The binder covered a surface of a GCN5-related N-acetyltransferase from the Terrabacteria group, formed by a helix, the exposed edge of a neighbouring strand and the surrounding loops. All structures and binding effects described here were computed rather than measured, and may be mistaken.

Target sequence: MRGRGLGTDSVRTLARHLITDHGHHRVVIDPAAGSAAAIRCYGKVGFRPVGVMRSYERGADGTWHDGLLMDLPAEELTP

Starting 78-residue minibinder: PIKKLDPVKLKKTESGEIVLIYPIEDENGKIWYFVALEHEDGDVSLLLPKPAKDLEDIKERLKKSNASEEIIKVFLEN

The two are predicted to dock like this:
């Protein structure tokens, strides 16, 4: 039943690389607020919601969509 | 295991931010591209919510963001 985690592993690898190898103290990402799959993916990595950015991004159909700001501080990165 | 590859650093934006392209190789050998924006104070933002499939996909998304004709130029020149 779990075949949909391909993005989680690559996001975790990149976030770990940015924090551990490059010394960044905080990683930020802004998926579409309606993208439950992306939000769940980032939550599995350890990103937490910061807030909804209203009318943040224009979709392919020309309409404006909310974004969800999420962050992962370095001290919350799991090994 | 997913293999980390060296990022491509681009020139700074007018705001002093550096755009980075992070290729990552998955277990099947397929290359995916994350794009990040490094801020002067050490925060880093991932600019693409999903990894890009190829360089054309990256360029289209960057054009929509209004961000970086210079990002696209440097990437094409490498």

In the starting model, the binder's fourth strand paired with the target strand, with backbone hydrogen bonds from Val44 and Leu46 to target Arg26 and Val28. Binder Tyr22 and Phe34 lay against the target helix around Leu14, and the binder's N-terminal loop ran over target Asp9, Ser10, Thr13 and His17. A script chose mutations in the binder, and each candidate was built from and compared with the incumbent, the best design up to that point.

Binding with I24V+D43K+V44L was predicted to worsen. No reliable pose emerged, leaving only the old contacts as evidence. Binder Ile24 had grazed target Ser10, Asp43 had formed a salt bridge with target Arg26, and Val44 had fitted against target Leu18, His24 and Val27. Charge repulsion from lysine or crowding by leucine could have been responsible.

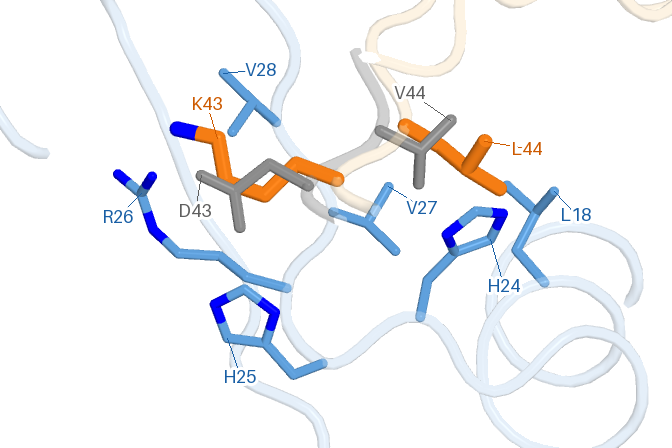
V44L and D43K are laid onto the earlier pose near target Leu18, His24 and Arg26, with old side chains gray, new ones orange and target residues blue. Only one of the repeated predictions is pictured each time, with dashes for its possible hydrogen bonds; the text follows the consensus of the predictions, so the two can differ.

The effect of S45N+L48F+K50A on target binding was probably a wash. On the binder's fourth strand, Asn45 rested more fully on target Val28 than serine had. In the following loop, Phe48 only brushed target Ile29, and Ala50 gave up a marginal contact with target Tyr42. The incumbent was retained.

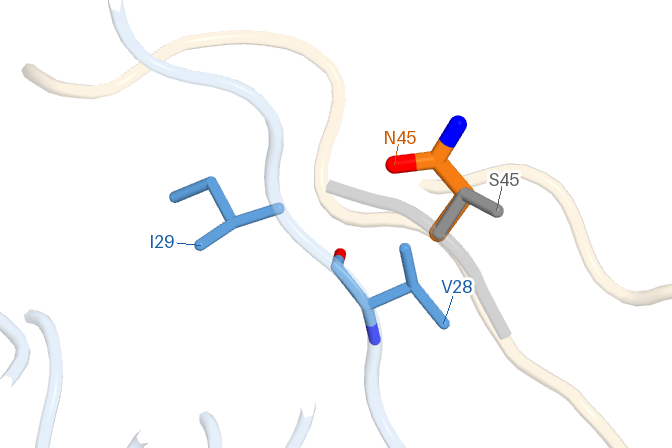
S45N is shown beside target Val28 and Ile29.

Owing to K4T+P7Y+V44W, the predicted interaction was undermined. The complex could not be modelled with confidence. Binder Lys4 had lain on target Thr13 and His17 and paired with target Asp21, whereas Pro7 had made no stable contact. Tryptophan may have been too bulky for the space Val44 occupied, although its effect was not isolated.

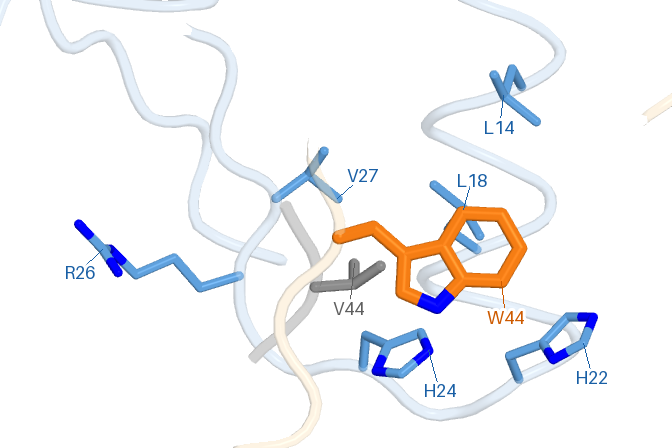
V44W is shown among target Leu14, Leu18, His24 and Val27.

The binder bearing F34L+K64N was predicted to engage the target about as tightly as the incumbent, which stayed in place. On the binder's third strand, Leu34 lost phenylalanine's contact with target Val11 but kept Ser10 and Leu14, suggesting that a smaller hydrophobic group sufficed. Binder position 64, in a helix, only skimmed target Arg58 before and after.

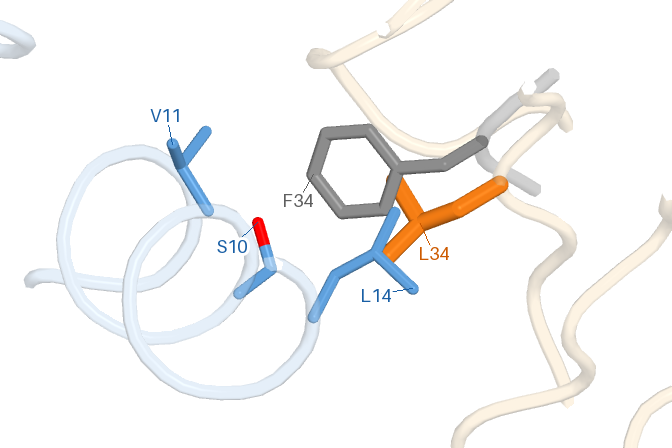
F34L is shown against target Ser10, Val11 and Leu14.

With F34E+E38R, affinity was expected to decrease. No dependable pose was obtained. Unlike leucine, glutamate at binder position 34 would have pressed a charge against nonpolar target Val11 and Leu14, a plausible penalty. However, the simultaneous charge reversal at binder Glu38, which had rested on target His24, could also have contributed.

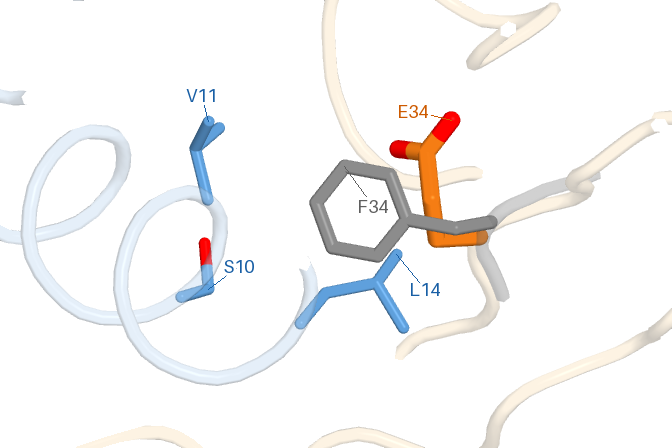
F34E is shown near target Ser10, Val11 and Leu14.

Under P49S, computed affinity hardly moved. This binder loop position lost its contact with target Pro31 but kept a backbone hydrogen bond to target Tyr42. The proline ring therefore seemed dispensable, and serine was not adopted.

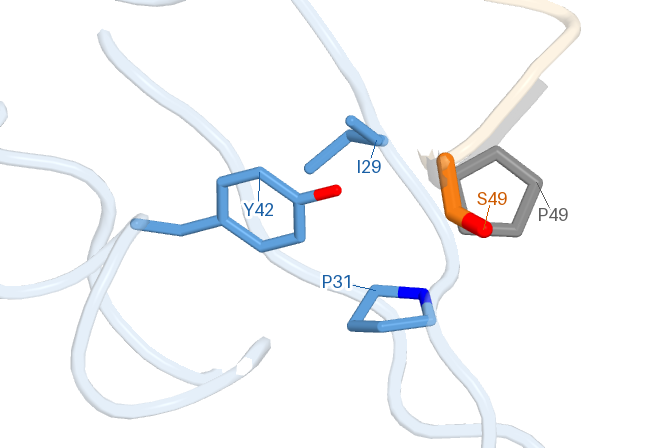
P49S is shown beside target Ile29, Pro31 and Tyr42.

Binding with K4P+L10M was predicted to improve greatly, and this candidate became the incumbent. Binder Pro4 still lay on target Thr13 and His17, although the salt bridge to target Asp21 was gone, and binder Pro7 now reached target His22. Proline may have stiffened the N-terminal loop in a suitable shape. Position 10, on the binder's first strand, had no stable target contact with either side chain, but an indirect contribution remained possible.

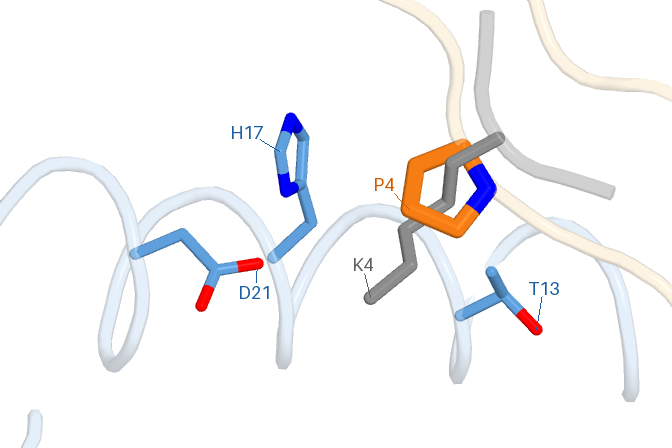
K4P is shown with target Thr13, His17 and Asp21.

For V44M+N66E, the prediction was a severe impairment of binding. Binder Met44 preserved the strand pairing but lost contact with target Val27. In a binder loop, Asn66 had hydrogen-bonded to the backbone of target Tyr56 and touched Glu57, whereas Glu66 lay on target Arg58 instead. Poorer strand packing or the missing hydrogen bond could have explained the decline.

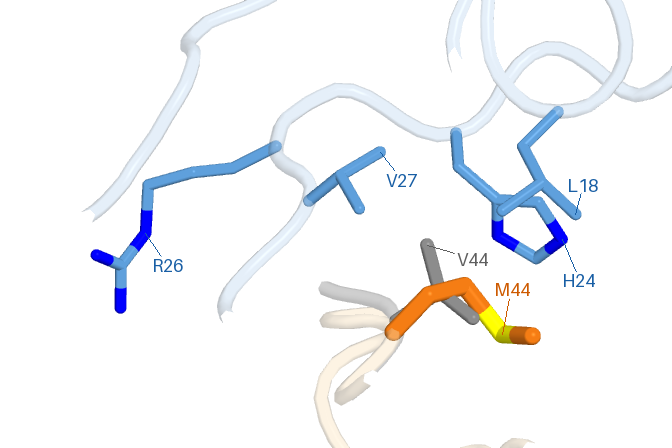
V44M is shown among target Leu18, His24, Arg26 and Val27.

D43S left the modelled interaction essentially undisturbed and was not carried forward. Binder Ser43 still touched target Arg26 but gave up the salt bridge and a hydrogen bond to target His25, while neighbouring Val44 lost contact with target Leu18 and Val27. These exposed polar bonds may have offered little advantage over hydration.

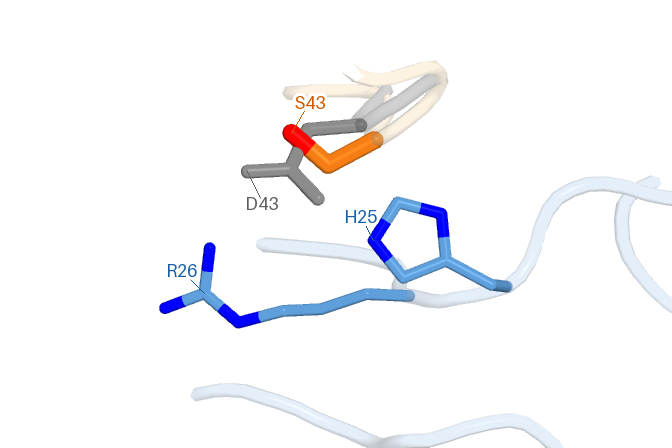
D43S is shown beside target His25 and Arg26.

The binder bearing L5G was predicted to engage the target far less tightly than the incumbent. It yielded no trustworthy pose, although binder Leu5 had only grazed target His17. So faint a contact did not explain the result. Glycine may have loosened the N-terminal loop or removed support within the binder.

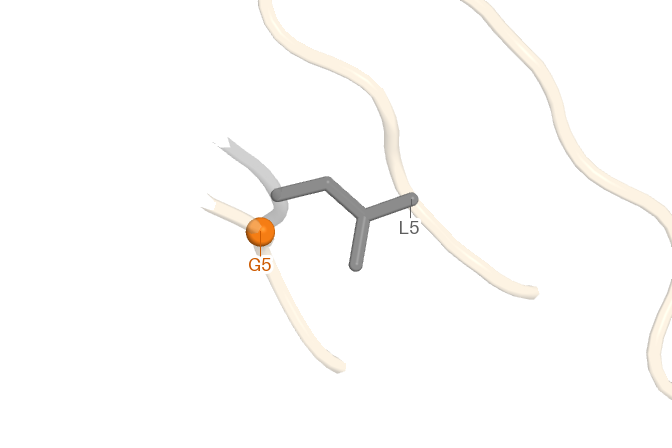
L5G is shown, with no target residue close enough to be drawn.

With I2V+D43E+N66D, affinity was expected to fall sharply. Binder Val2 no longer reached target Thr13. Glu43 kept the salt bridge to target Arg26 but lost the hydrogen bond to His25, and Asp66 left target Tyr56 and Glu57 for Trp64. New backbone bonds from binder Asp41 and Gly42 to target His25 apparently did not compensate, and the damage could not be assigned to one mutation.

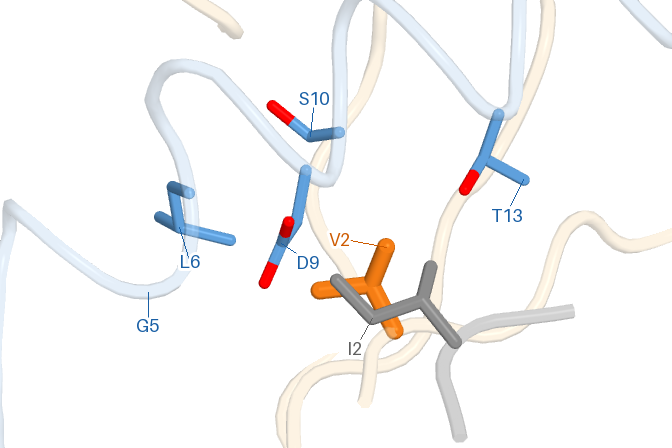
I2V is shown near target Asp9, Ser10 and Thr13.

Under E38Q+N66M, computed affinity moved steeply downward. On the binder's third strand, Gln38 still touched target His24 but lacked the hydrogen bond that glutamate made in the incumbent. Binder Met66, whose side chain could not donate a hydrogen bond to target Tyr56, settled on target Arg58 and Trp64. Either polar loss may have mattered.

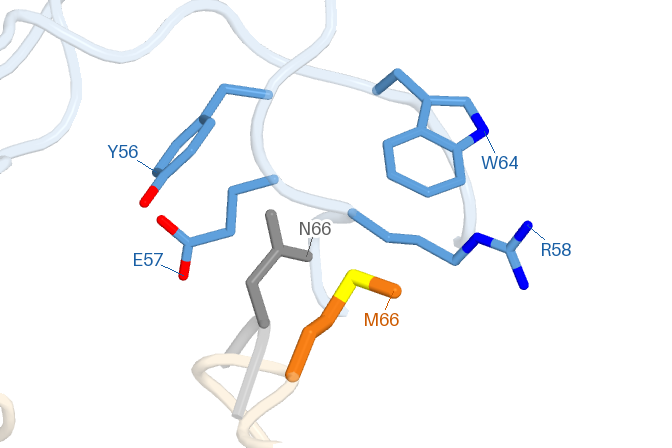
N66M is shown with target Tyr56, Glu57, Arg58 and Trp64.

Binding with Y22F+L37T+V44A was predicted to worsen greatly. On the binder's second strand, Phe22 lost tyrosine's contact with target Leu18, while Ala44 fell short of target Val27. Binder position 37 made no stable target contact in either form. The N-terminal loop also lost contacts with target Thr13, His17 and His22, suggesting a looser fit along the helix.

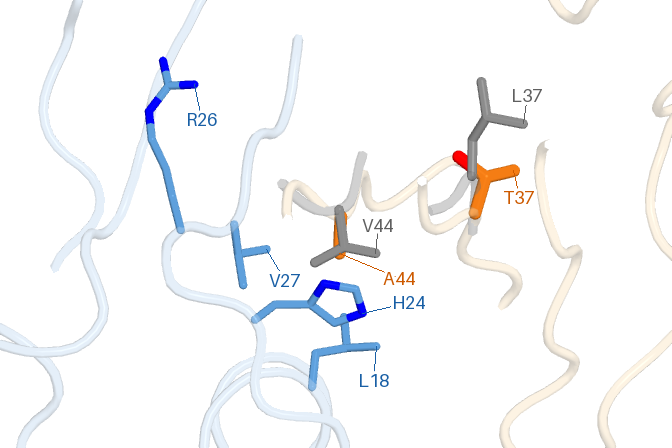
V44A and L37T are shown with target Leu18, His24, Arg26 and Val27.

For K3R+I24L+P49K, the prediction was improved binding, and the candidate replaced the incumbent. Binder Lys49 kept the backbone bond to target Tyr42, added packing against target Asp30, Pro31 and Tyr42, and formed a salt bridge with Asp30. Binder Leu24 touched target Ser10 as isoleucine had, and Arg3 made no stable contact. A long, positive side chain beside an acidic residue was the likeliest source of the gain, though it was not tested alone.

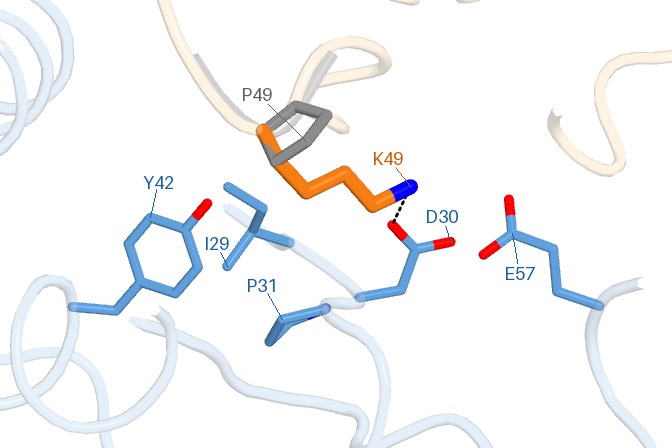
P49K is shown near target Asp30, Pro31, Tyr42 and Glu57.

Owing to K50P, the modelled interaction was severely undermined. Binder Lys50 had only brushed target Tyr42, and alanine had been tolerated there in an earlier combination. With proline, neighbouring Lys49 lost its contact with target Pro31 and its backbone bond to Tyr42, which pointed to a distorted loop more than to the missing lysine.

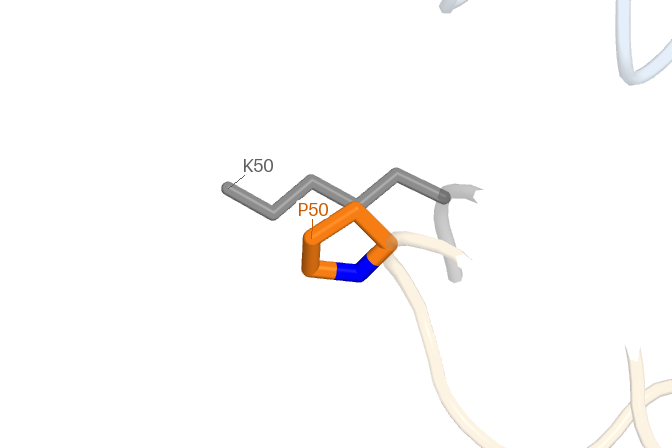
K50P is shown, with no target residue near enough to be drawn.

The binder bearing I2V alone was predicted to engage the target far less tightly than the incumbent. Binder Val2 kept target Ser10 and Thr13 but lost Asp9. As in the earlier combination, a side chain one carbon shorter seemed unable to span this stretch of helix, although the penalty was large for so small a change.

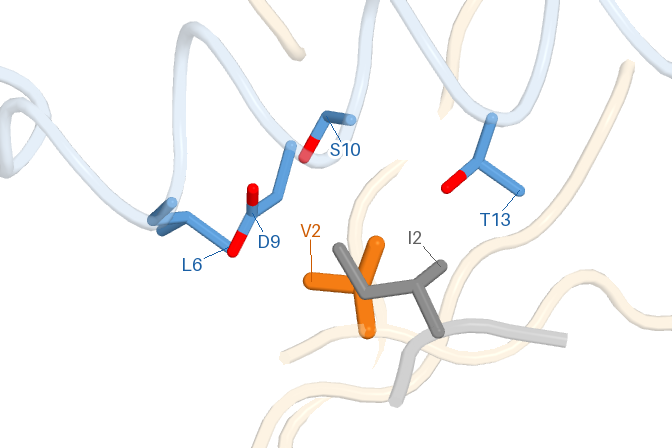
I2V is shown against target Leu6, Asp9, Ser10 and Thr13.

With P4S+W32F, affinity was expected to decrease markedly. Binder Ser4 lost target His17 and scarcely reached Thr13, and binder Pro7 left target His22. On the third strand, Phe32 kept tryptophan's contact with target Leu6 and added Ser10. The losses suggested that removing proline had relaxed the loop, but a cost from W32F could not be excluded.

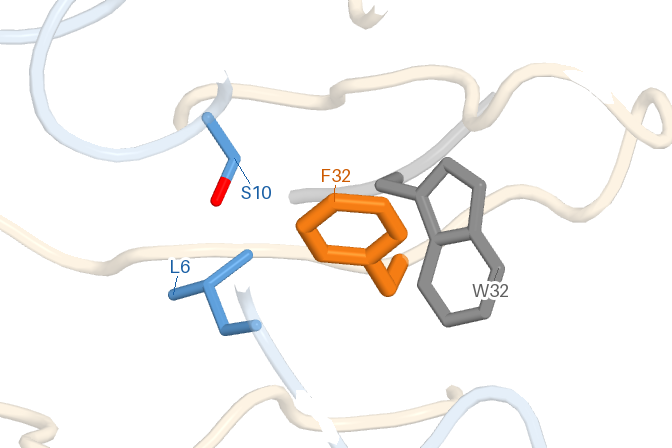
W32F is shown beside target Leu6 and Ser10.

Under D43S, now applied to the newer incumbent, computed affinity moved upward, and the mutation was kept. Binder Ser43 again touched target Arg26 without the salt bridge or the hydrogen bond to His25. Binder Pro51 gained contact with target Leu6, while Val44 lost target Val27. These shifts did not clearly explain the gain, and the earlier neutral result suggested that it depended on the surrounding sequence.

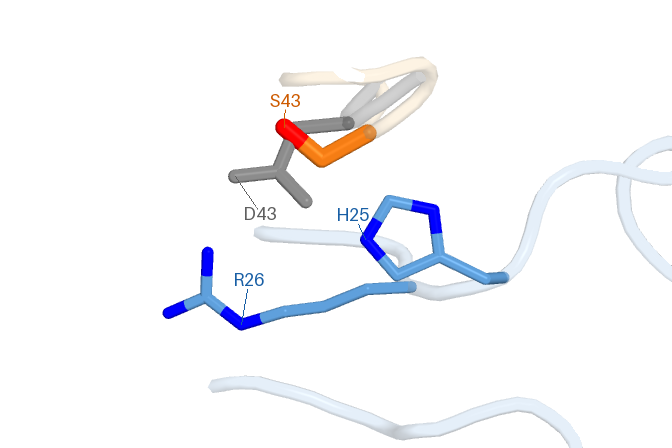
D43S is shown next to target His25 and Arg26.

This candidate was the best overall. It carried K3R+K4P+L10M+I24L+D43S+P49K, had a confidently modelled interface and was predicted to bind far better than the starting design.

Final sequence: PIRPLDPVKMKKTESGEIVLIYPLEDENGKIWYFVALEHEDGSVSLLLKKPAKDLEDIKERLKKSNASEEIIKVFLEN

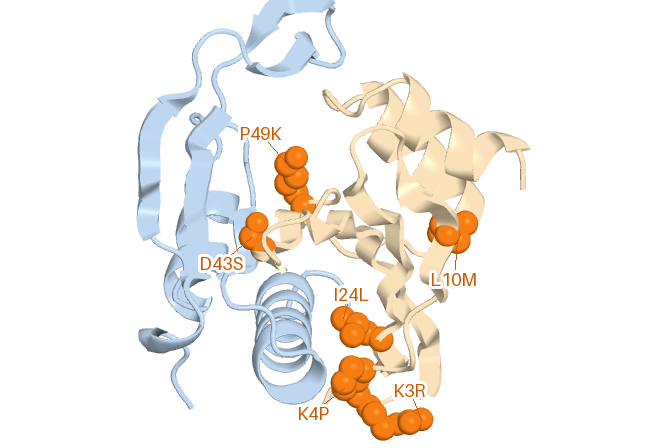
The final complex is shown with the target pale blue, the binder pale orange and side chains that differ from the start as orange spheres.

Overall, the predictions favored a binder that paired with the target strand through positions 44 and 46 and covered the adjacent helix with Tyr22, Leu46 and a hydrophobic residue at 34. Along target Asp9 to His17, they favored a well-supported binder loop containing Ile2, Pro4 and Leu5. At the margins, they favored binder Lys49 near target Asp30 and Glu57, Glu38 against target His24, and Asn66 hydrogen-bonded to target Tyr56. Serine served at least as well as aspartate at binder position 43, so a salt bridge to target Arg26 appeared unnecessary.

The clearest binder changes to avoid, each tested alone, were valine at 2, glycine at 5 and proline at 50. Every candidate that replaced Val44, Asn66 or Glu38, or put a charge at 34, was also predicted to bind worse, although each of those results came from combined mutations.